The target is the BRCT domain of DNA ligase from Sorangium cellulosum. The site considered here spans helices, strands and loops, mixing hydrophobic side chains with charged ones.

Target sequence: EAEGPLAGLTFCFTGAGARPRGELTHLVESSGGRVLNSVTKELNYLVIADVASTSSKAVKARKYGTKLITEDDLDKLIAERRGG

The binder is a nanobody, with this starting sequence: QVQLQESGGGLVQAGGSLRLSCAASGSIFGIEFMGWYRQAPGKEREFVAGIKKDGSTKYADSVKGRFTISRDNAKNTVYLQMNSLKPEDTAVYYCAVLSLDPRFLGSSVNVYLHYWGQGTQVTVSS

Computed backbone of the complex, before any changes:
Amino acid sequence: EAEGPLAGLTFCFTGAGARPRGELTHLVESSGGRVLNSVTKELNYLVIADVASTSSKAVKARKYGTKLITEDDLDKLIAERRGG
Amino acid sequence: QVQLQESGGGLVQAGGSLRLSCAASGSIFGIEFMGWYRQAPGKEREFVAGIKKDGSTKYADSVKGRFTISRDNAKNTVYLQMNSLKPEDTAVYYCAVLSLDPRFLGSSVNVYLHYWGQGTQVTVSS
Repeated sequence: EAEGPLAGLTFCFTGAGARPRGELTHLVESSGGRVLNSVTKELNYLVIADVASTSSKAVKARKYGTKLITEDDLDKLIAERRGG
Repeated sequence: QVQLQESGGGLVQAGGSLRLSCAASGSIFGIEFMGWYRQAPGKEREFVAGIKKDGSTKYADSVKGRFTISRDNAKNTVYLQMNSLKPEDTAVYYCAVLSLDPRFLGSSVNVYLHYWGQGTQVTVSS
């Protein structure tokens, strides 16, 4: 999907969050974003379950300068870009 | 910038105890999480214990019941009390802090930065 508030942005999820992974994937994709299954240089955002997230993906995200946000922040990002 | 200074590592016999400290200093704003990770030779860095701003804690299964994390908010310092140490606990222990990225303060979206300390060696002999 090339249109929507997340158009052009890439996301990866880590950890067990408040919402099922399929729901989060649908949220991103229906908003125009792409979901990747690993942390690479082309990843814009790593979505962590909460601020205590502790996966190897979070460590790799720091190496590449990937922006770390929470599930709640994902909702805010969508709202900000839709309304903004 | 945030700077992290670990201390308290060393050599200890199996069954013994150590207490690690990590002090955060510098342009400290919005610390949301402080914690400890460890890395044994040839292995990936793994989570050990963490404490959130609200005081809630999380532990790796391998250390539950033996390690206790606590913090002193006034000093921005986190502590890891390690009891009943085993040779398998031998590793470099790294302090980690998750804070708000100051470049995005004032945004409705919180963006975080992870900071890492230099590490402190813990060696548990049998």

All structures and binding effects described here are computed predictions, not measurements. Residues are numbered sequentially along each chain, not by an antibody scheme.

In the starting model, the binder's CDR3 loop lies along the target strand from Lys67 to Ile69 and reaches the helix bearing Asp73, Lys76 and Leu77. CDR1, CDR2 and framework residues meet the target loop around Val51. Each design is compared with the parent sequence, meaning the best one so far.

## Design 1: L113N

Following L113N, predicted binding is reduced. The binder's Leu113, in CDR3, only grazes target Arg62, and asparagine finds no lasting partner. Elsewhere, binder Ser108 gains a hydrogen bond to target Glu80, while binder Tyr37 loses contact with target Thr54. Even a lightly engaged leucine may help position the loop, and it is retained.

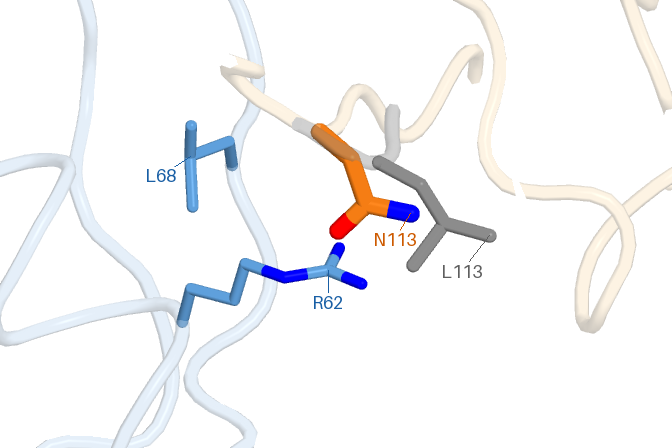
L113N beside target Arg62 and Leu68, with the old side chain in gray, the new one in orange and target residues in blue. Throughout, dashed lines are the polar contacts of just the one model drawn; the text follows the consensus of the predictions, so the two can differ.

## Design 2: F33L and Y112G

This variant's modelled grip is looser than before. In the parent sequence, CDR1 Phe33 covers target Val51 and Ala52. CDR3 Tyr112 rests against target Val51, Leu68, Ile69 and Thr70, pairs its backbone with Leu68 and hydrogen-bonds to Asp73. With both rings removed, the binder cannot be placed reliably. Lost packing is a plausible cause, though the two effects cannot be separated. Neither substitution is kept.

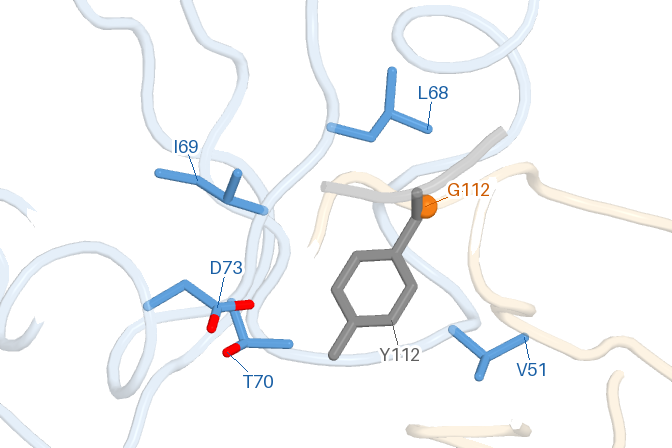
Y112G with target Val51, Leu68, Ile69, Thr70 and Asp73.

## Design 3: L98Q and Y115L

Summary for L98Q with Y115L: a large predicted setback. In the parent CDR3, Leu98 sits against target Val51, and Tyr115 brushes target Arg62. The variant's placement is too uncertain to read new contacts. Glutamine's polar amide may be poorly satisfied beside valine, or the tyrosine may support the loop. The parent sequence stands.

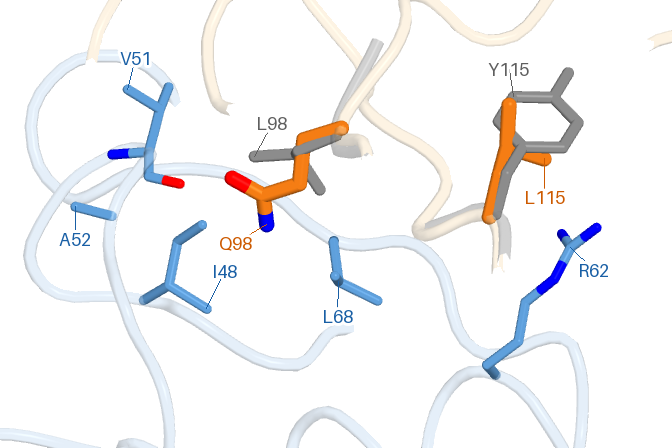
L98Q and Y115L overlaid on the parent's pose, near target Ile48, Val51, Arg62 and Leu68.

## Design 4: V111I and L113F

Honestly, this CDR3 pair looks like a wash in the prediction. Binder Ile111 meets target Lys67 as valine does, and Phe113 engages target Arg62 more fully than leucine. Other contacts come and go, with the salt bridge from binder Lys52 to target Asp50 among the losses. Gains and losses may cancel, and the pair is not adopted.

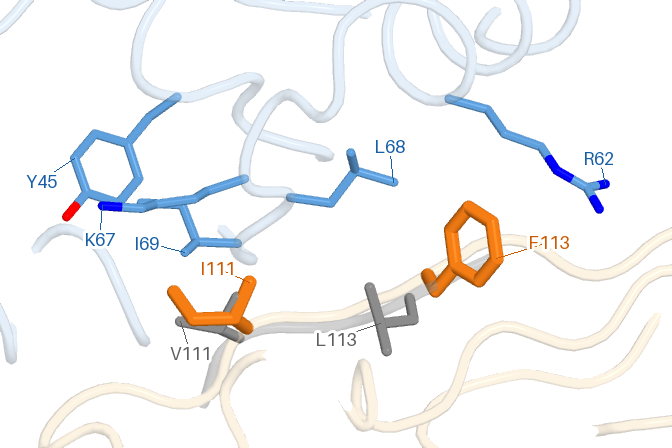
V111I and L113F with target Tyr45, Arg62, Lys67, Leu68 and Ile69.

## Design 5: V109N and N110K

Following V109N and N110K, computed binding is sharply reduced. The parent's CDR3 Val109 nestles against Asp73, Lys76 and Leu77 on the target helix, while the backbone of Asn110 hydrogen-bonds to that aspartate. No dependable bound arrangement emerges for the variant. Losing a hydrophobic anchor could explain this, but the new lysine may contribute. Both substitutions are dropped.

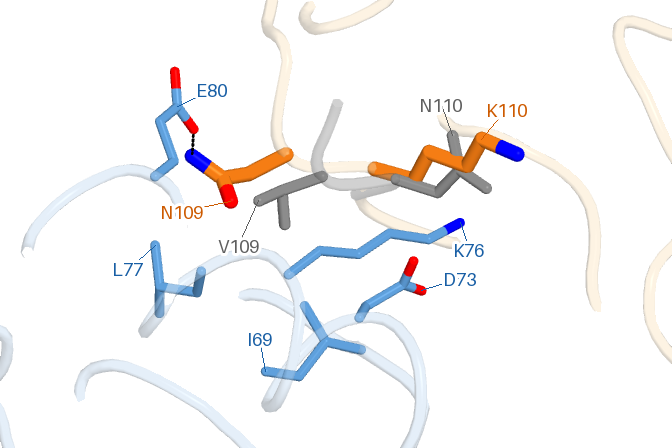
V109N and N110K with target Asp73, Lys76, Leu77 and Glu80.

## Design 6: V109T

The V109T variant's predicted grip is far looser than before, and its position on the target is unresolved. Threonine has nearly valine's shape, with a hydroxyl replacing one methyl group. Such a large effect from this lone substitution suggests that target Leu77 and the carbon chain of Lys76 need a nonpolar partner. The binder keeps Val109.

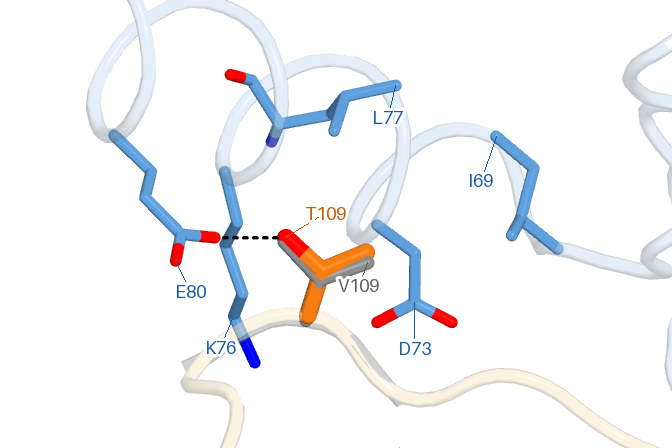
V109T with target Ile69, Asp73, Lys76, Leu77 and Glu80.

## Design 7: S108D and N110Y

Summary for S108D with N110Y: a large computed setback. The parent's Ser108 skims target Lys76 and Glu80, and its Asn110 supplies the backbone bond to target Asp73. The variant yields no trustworthy complex, so explanations are tentative: aspartate may be repelled by the helix's acidic residues, or tyrosine may crowd the loop. Neither is retained.

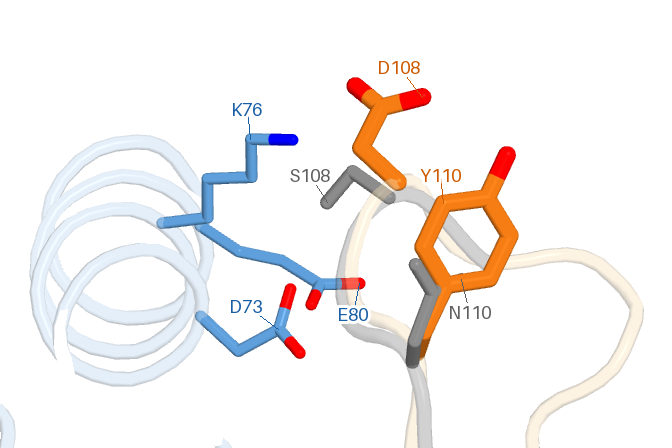
S108D and N110Y with target Asp73, Lys76 and Glu80.

## Design 8: L98R and H114A

This CDR3 pair looks like an improvement in the model. Binder Arg98 preserves leucine's contact with target Val51, reaches Leu68 and hydrogen-bonds to the backbone of Val51 and Ser53. Binder Ala114 gives up the backbone bond that His114 makes to target Arg62 and only grazes Leu68.

In the framework, Tyr37 moves from target Thr54 to Val59, and Arg45 meets target Arg62 despite their like charges. Either the new hydrogen bonds or the room left by histidine could be responsible. Both substitutions enter the parent sequence.

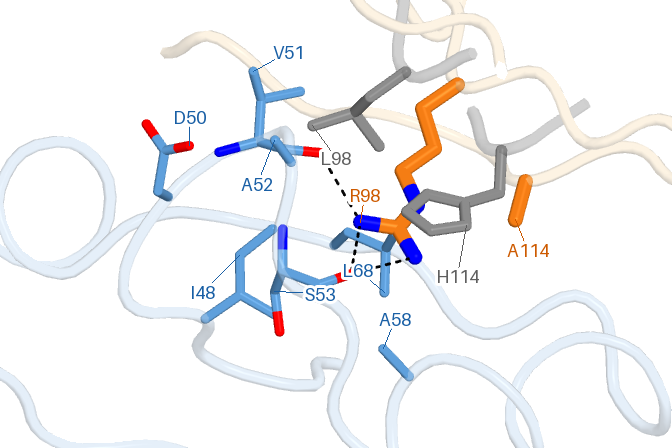
L98R and H114A with target Val51, Ser53, Ala58 and Leu68.

## Design 9: S108G

Following S108G, predicted binding is enhanced. The binder's serine has only glancing contact with target Asp73, Lys76 and Glu80, and glycine still skims the first two. Binder Ser107 loses a hydrogen bond to target Glu80, and binder Val111 parts from target Ile69. These contacts do not explain the gain, though glycine's backbone freedom may ease the turn beside Val109. S108G is carried forward.

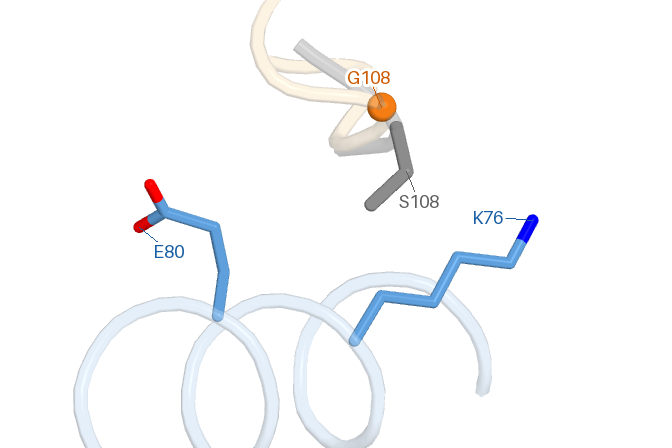
S108G with target Lys76 and Glu80.

## Design 10: E32I and M34P

This CDR1 variant's computed grip is tighter than before. Binder Ile32 touches target Val51, as glutamate does, while neither methionine nor proline at 34 has a steady target partner. Binder Phe33 gains target Thr54 and Val111 regains target Ile69, but binder Phe33, Lys52 and Arg98 all leave Val51. Isoleucine may suit that nonpolar neighbor better, and proline may stiffen the loop. Both join the parent sequence, their separate contributions unknown.

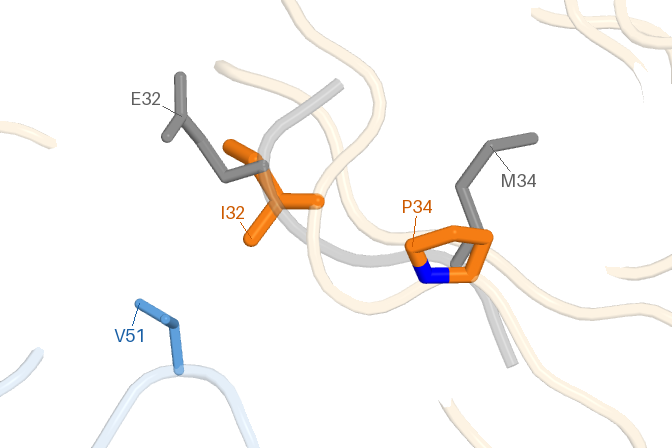
E32I and M34P with target Val51.

## Design 11: R98L

Summary for R98L: a predicted improvement. Restoring the binder's leucine sacrifices the hydrogen bonds to the backbone of target Val51 and Ser53, but extends packing from Leu68 to Val51 and Arg62. Framework Tyr37 gains a hydrogen bond to target Arg62, and framework Arg45 shifts from that like charge toward target Lys63.

Nonpolar packing seems worth more here than arginine's bonds. This hints that H114A drives the gain in design 8, although the surrounding sequence has since changed. Leu98 is carried forward.

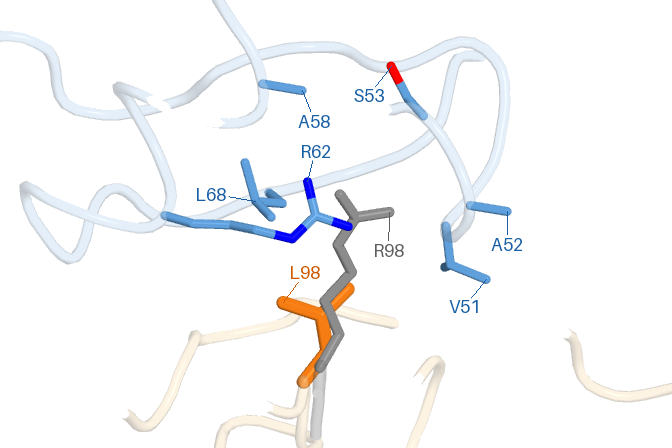
R98L with target Val51, Ser53, Arg62 and Leu68.

## Design 12: F33L and Y112R

Honestly, this pair looks like a step backward in the model. Binder Leu33 keeps phenylalanine's contact with target Ala52 but loses Thr54. Binder Arg112 retains target Val51 and the backbone pairing with Leu68, and adds a salt bridge to Asp73, yet loses tyrosine's packing against Leu68. The charge pair apparently cannot make up for the missing rings. Both substitutions are discarded.

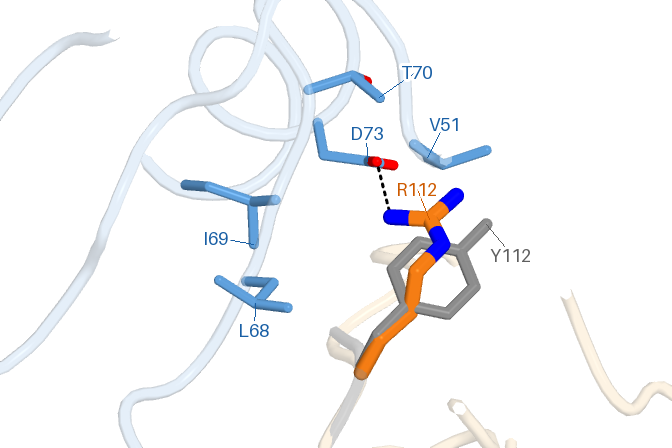
Y112R with target Val51, Leu68, Ile69, Thr70 and Asp73.

## Design 13: F33H and F104R

Following F33H and F104R, modelled binding is reduced. Binder His33 stays on target Ala52 but exchanges Thr54 for Val51. In CDR3, Arg104 trades phenylalanine's contact with target Lys67 for a salt bridge to Glu80. Binder Lys58 also loses its hydrogen bond to the backbone of target Ala52. Polar groups may be poor replacements for these hydrophobic rings, and the parent sequence is unchanged.

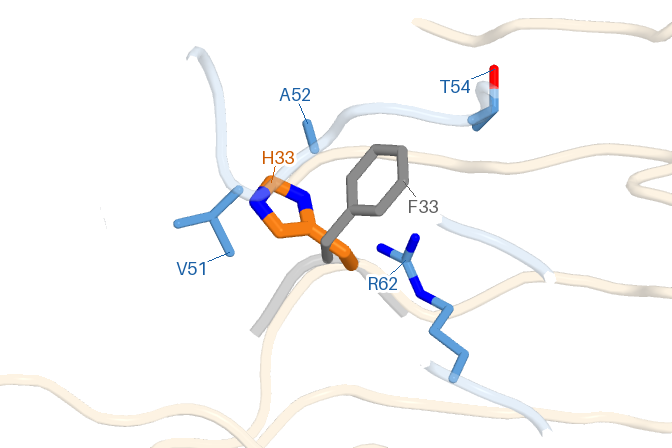
F33H with target Val51, Ala52, Thr54 and Arg62.

## Design 14: F33D and D101E

This variant's predicted grip is much looser than before. Binder Asp33 holds target Ala52 but loses Thr54, and binder Ile32, Tyr37 and Lys58 also shed contacts. In CDR3, Glu101 brushes target Lys67 just as aspartate does. A charge against the largely nonpolar target loop is the likelier cause, although F33D is not tested alone. Neither substitution is kept.

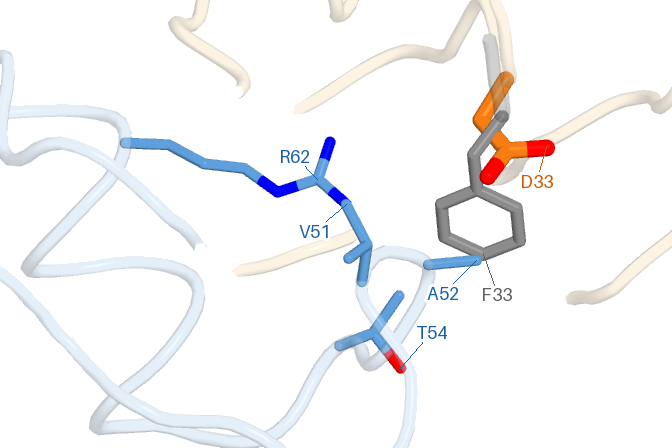
F33D with target Val51, Ala52, Thr54 and Arg62.

## Design 15: R103S and N110R

Summary for R103S with N110R: a neutral change in predicted binding. In CDR3, Ser103 removes a positive charge near target Lys67 and makes no lasting contact. Binder Arg110 keeps the backbone bond to target Asp73, adding packing and a salt bridge there. These attractive features may be offset as binder Ile32 leaves target Val51 and binder Leu98 leaves target Leu68. The parent sequence stands.

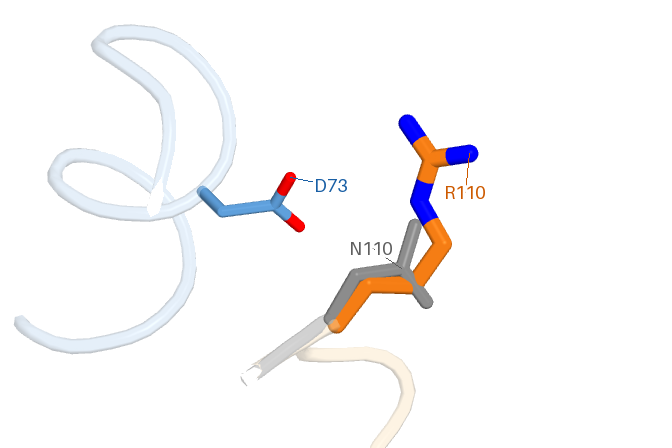
N110R with target Asp73.

## Design 16: V109N and V111L

This pair looks like a long step backward in the prediction. The parent's Val109 spans target Asp73, Lys76, Leu77 and Glu80, whereas asparagine rests only against Lys76 and hydrogen-bonds to Glu80. Binder Leu111 keeps target Lys67 but loses Ile69. New hydrogen bonds from binder Gly108 and Asn110 do not rescue the design, consistent with a need for nonpolar packing on this helix. The pair is dropped.

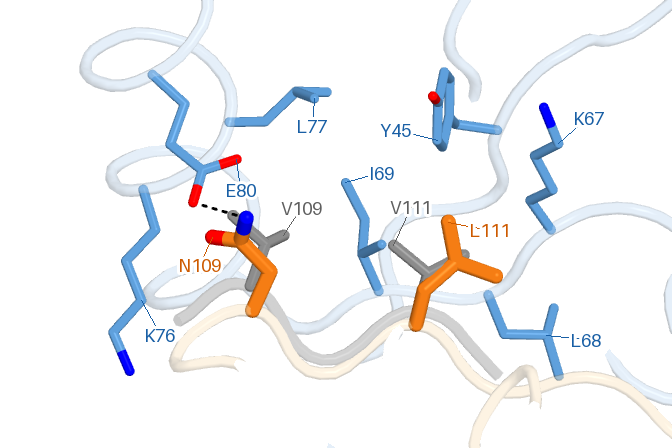
V109N and V111L with target Lys67, Ile69, Lys76, Leu77 and Glu80.

## Design 17: D101N

Following D101N, computed binding is essentially unaltered. The binder's aspartate and its uncharged counterpart both make only marginal contact with target Lys67, which suggests that this charge contributes little. The parent sequence keeps Asp101.

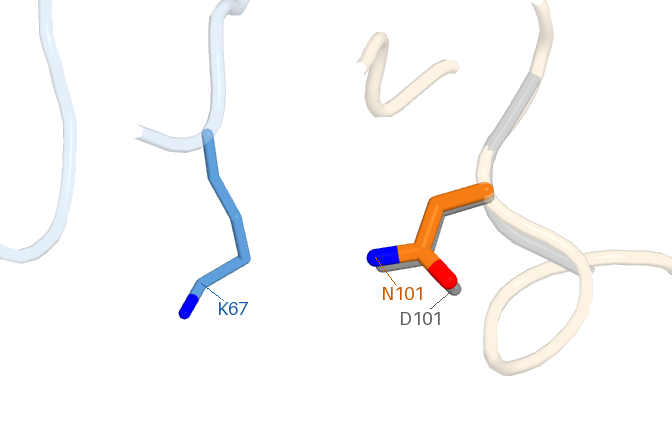
D101N with target Lys67.

## Design 18: V111L

The V111L variant's predicted grip is looser than before. Both side chains meet target Lys67 and Ile69, so the contacts offer no explanation. Valine branches next to the backbone and may favor an extended conformation along the target strand, as may the isoleucine tolerated in design 4. The loss is smaller than in design 16, pointing to an added cost from V109N there. Val111 stays.

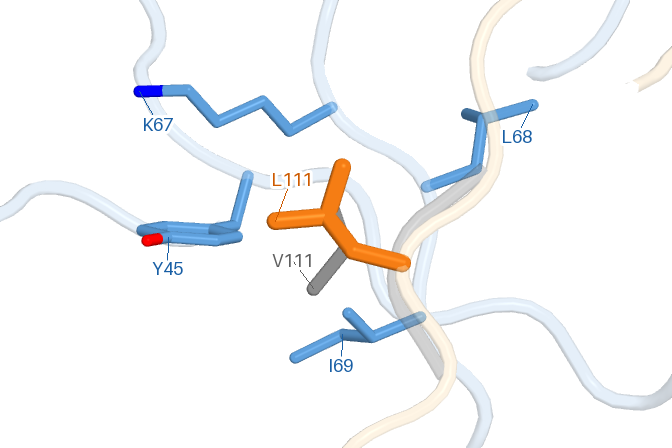
V111L with target Tyr45, Lys67, Leu68 and Ile69.

## The resulting binder

Design 11 is the best overall. It carries E32I, M34P, S108G and H114A, has a confidently modelled interface, and is predicted to bind far better than the starting nanobody.

Final sequence: QVQLQESGGGLVQAGGSLRLSCAASGSIFGIIFPGWYRQAPGKEREFVAGIKKDGSTKYADSVKGRFTISRDNAKNTVYLQMNSLKPEDTAVYYCAVLSLDPRFLGSGVNVYLAYWGQGTQVTVSS

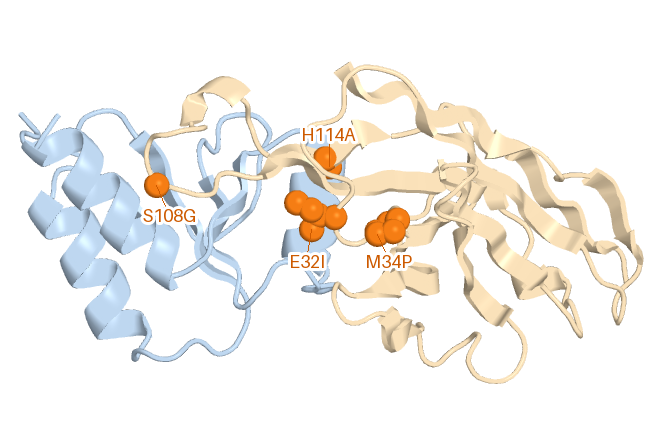
The final complex, with the target in pale blue, the binder in pale orange and side chains that differ from the start as orange spheres.

## What this target wants

The predictions favor a closely fitted, largely hydrophobic CDR3. Binder Val109 against the target helix is the clearest case, since every design with a polar residue there fares far worse. Along the target strand, they favor valine or possibly isoleucine at binder position 111, followed by Tyr112, whose ring and backbone both engage target Leu68. Around the target's Val51 loop, the preferred binder residues are Leu98, Ile32 and Phe33, though the evidence for positions 32, 33 and 112 comes only from paired substitutions.

Beside these anchors, the models favor glycine at binder position 108 and, again as members of pairs, alanine at 114 and proline at 34. They disfavor leucine at 111 and designs that give up aromatic or aliphatic packing for polar contacts. No design that adds a salt bridge to target Asp73 or Glu80 improves predicted binding.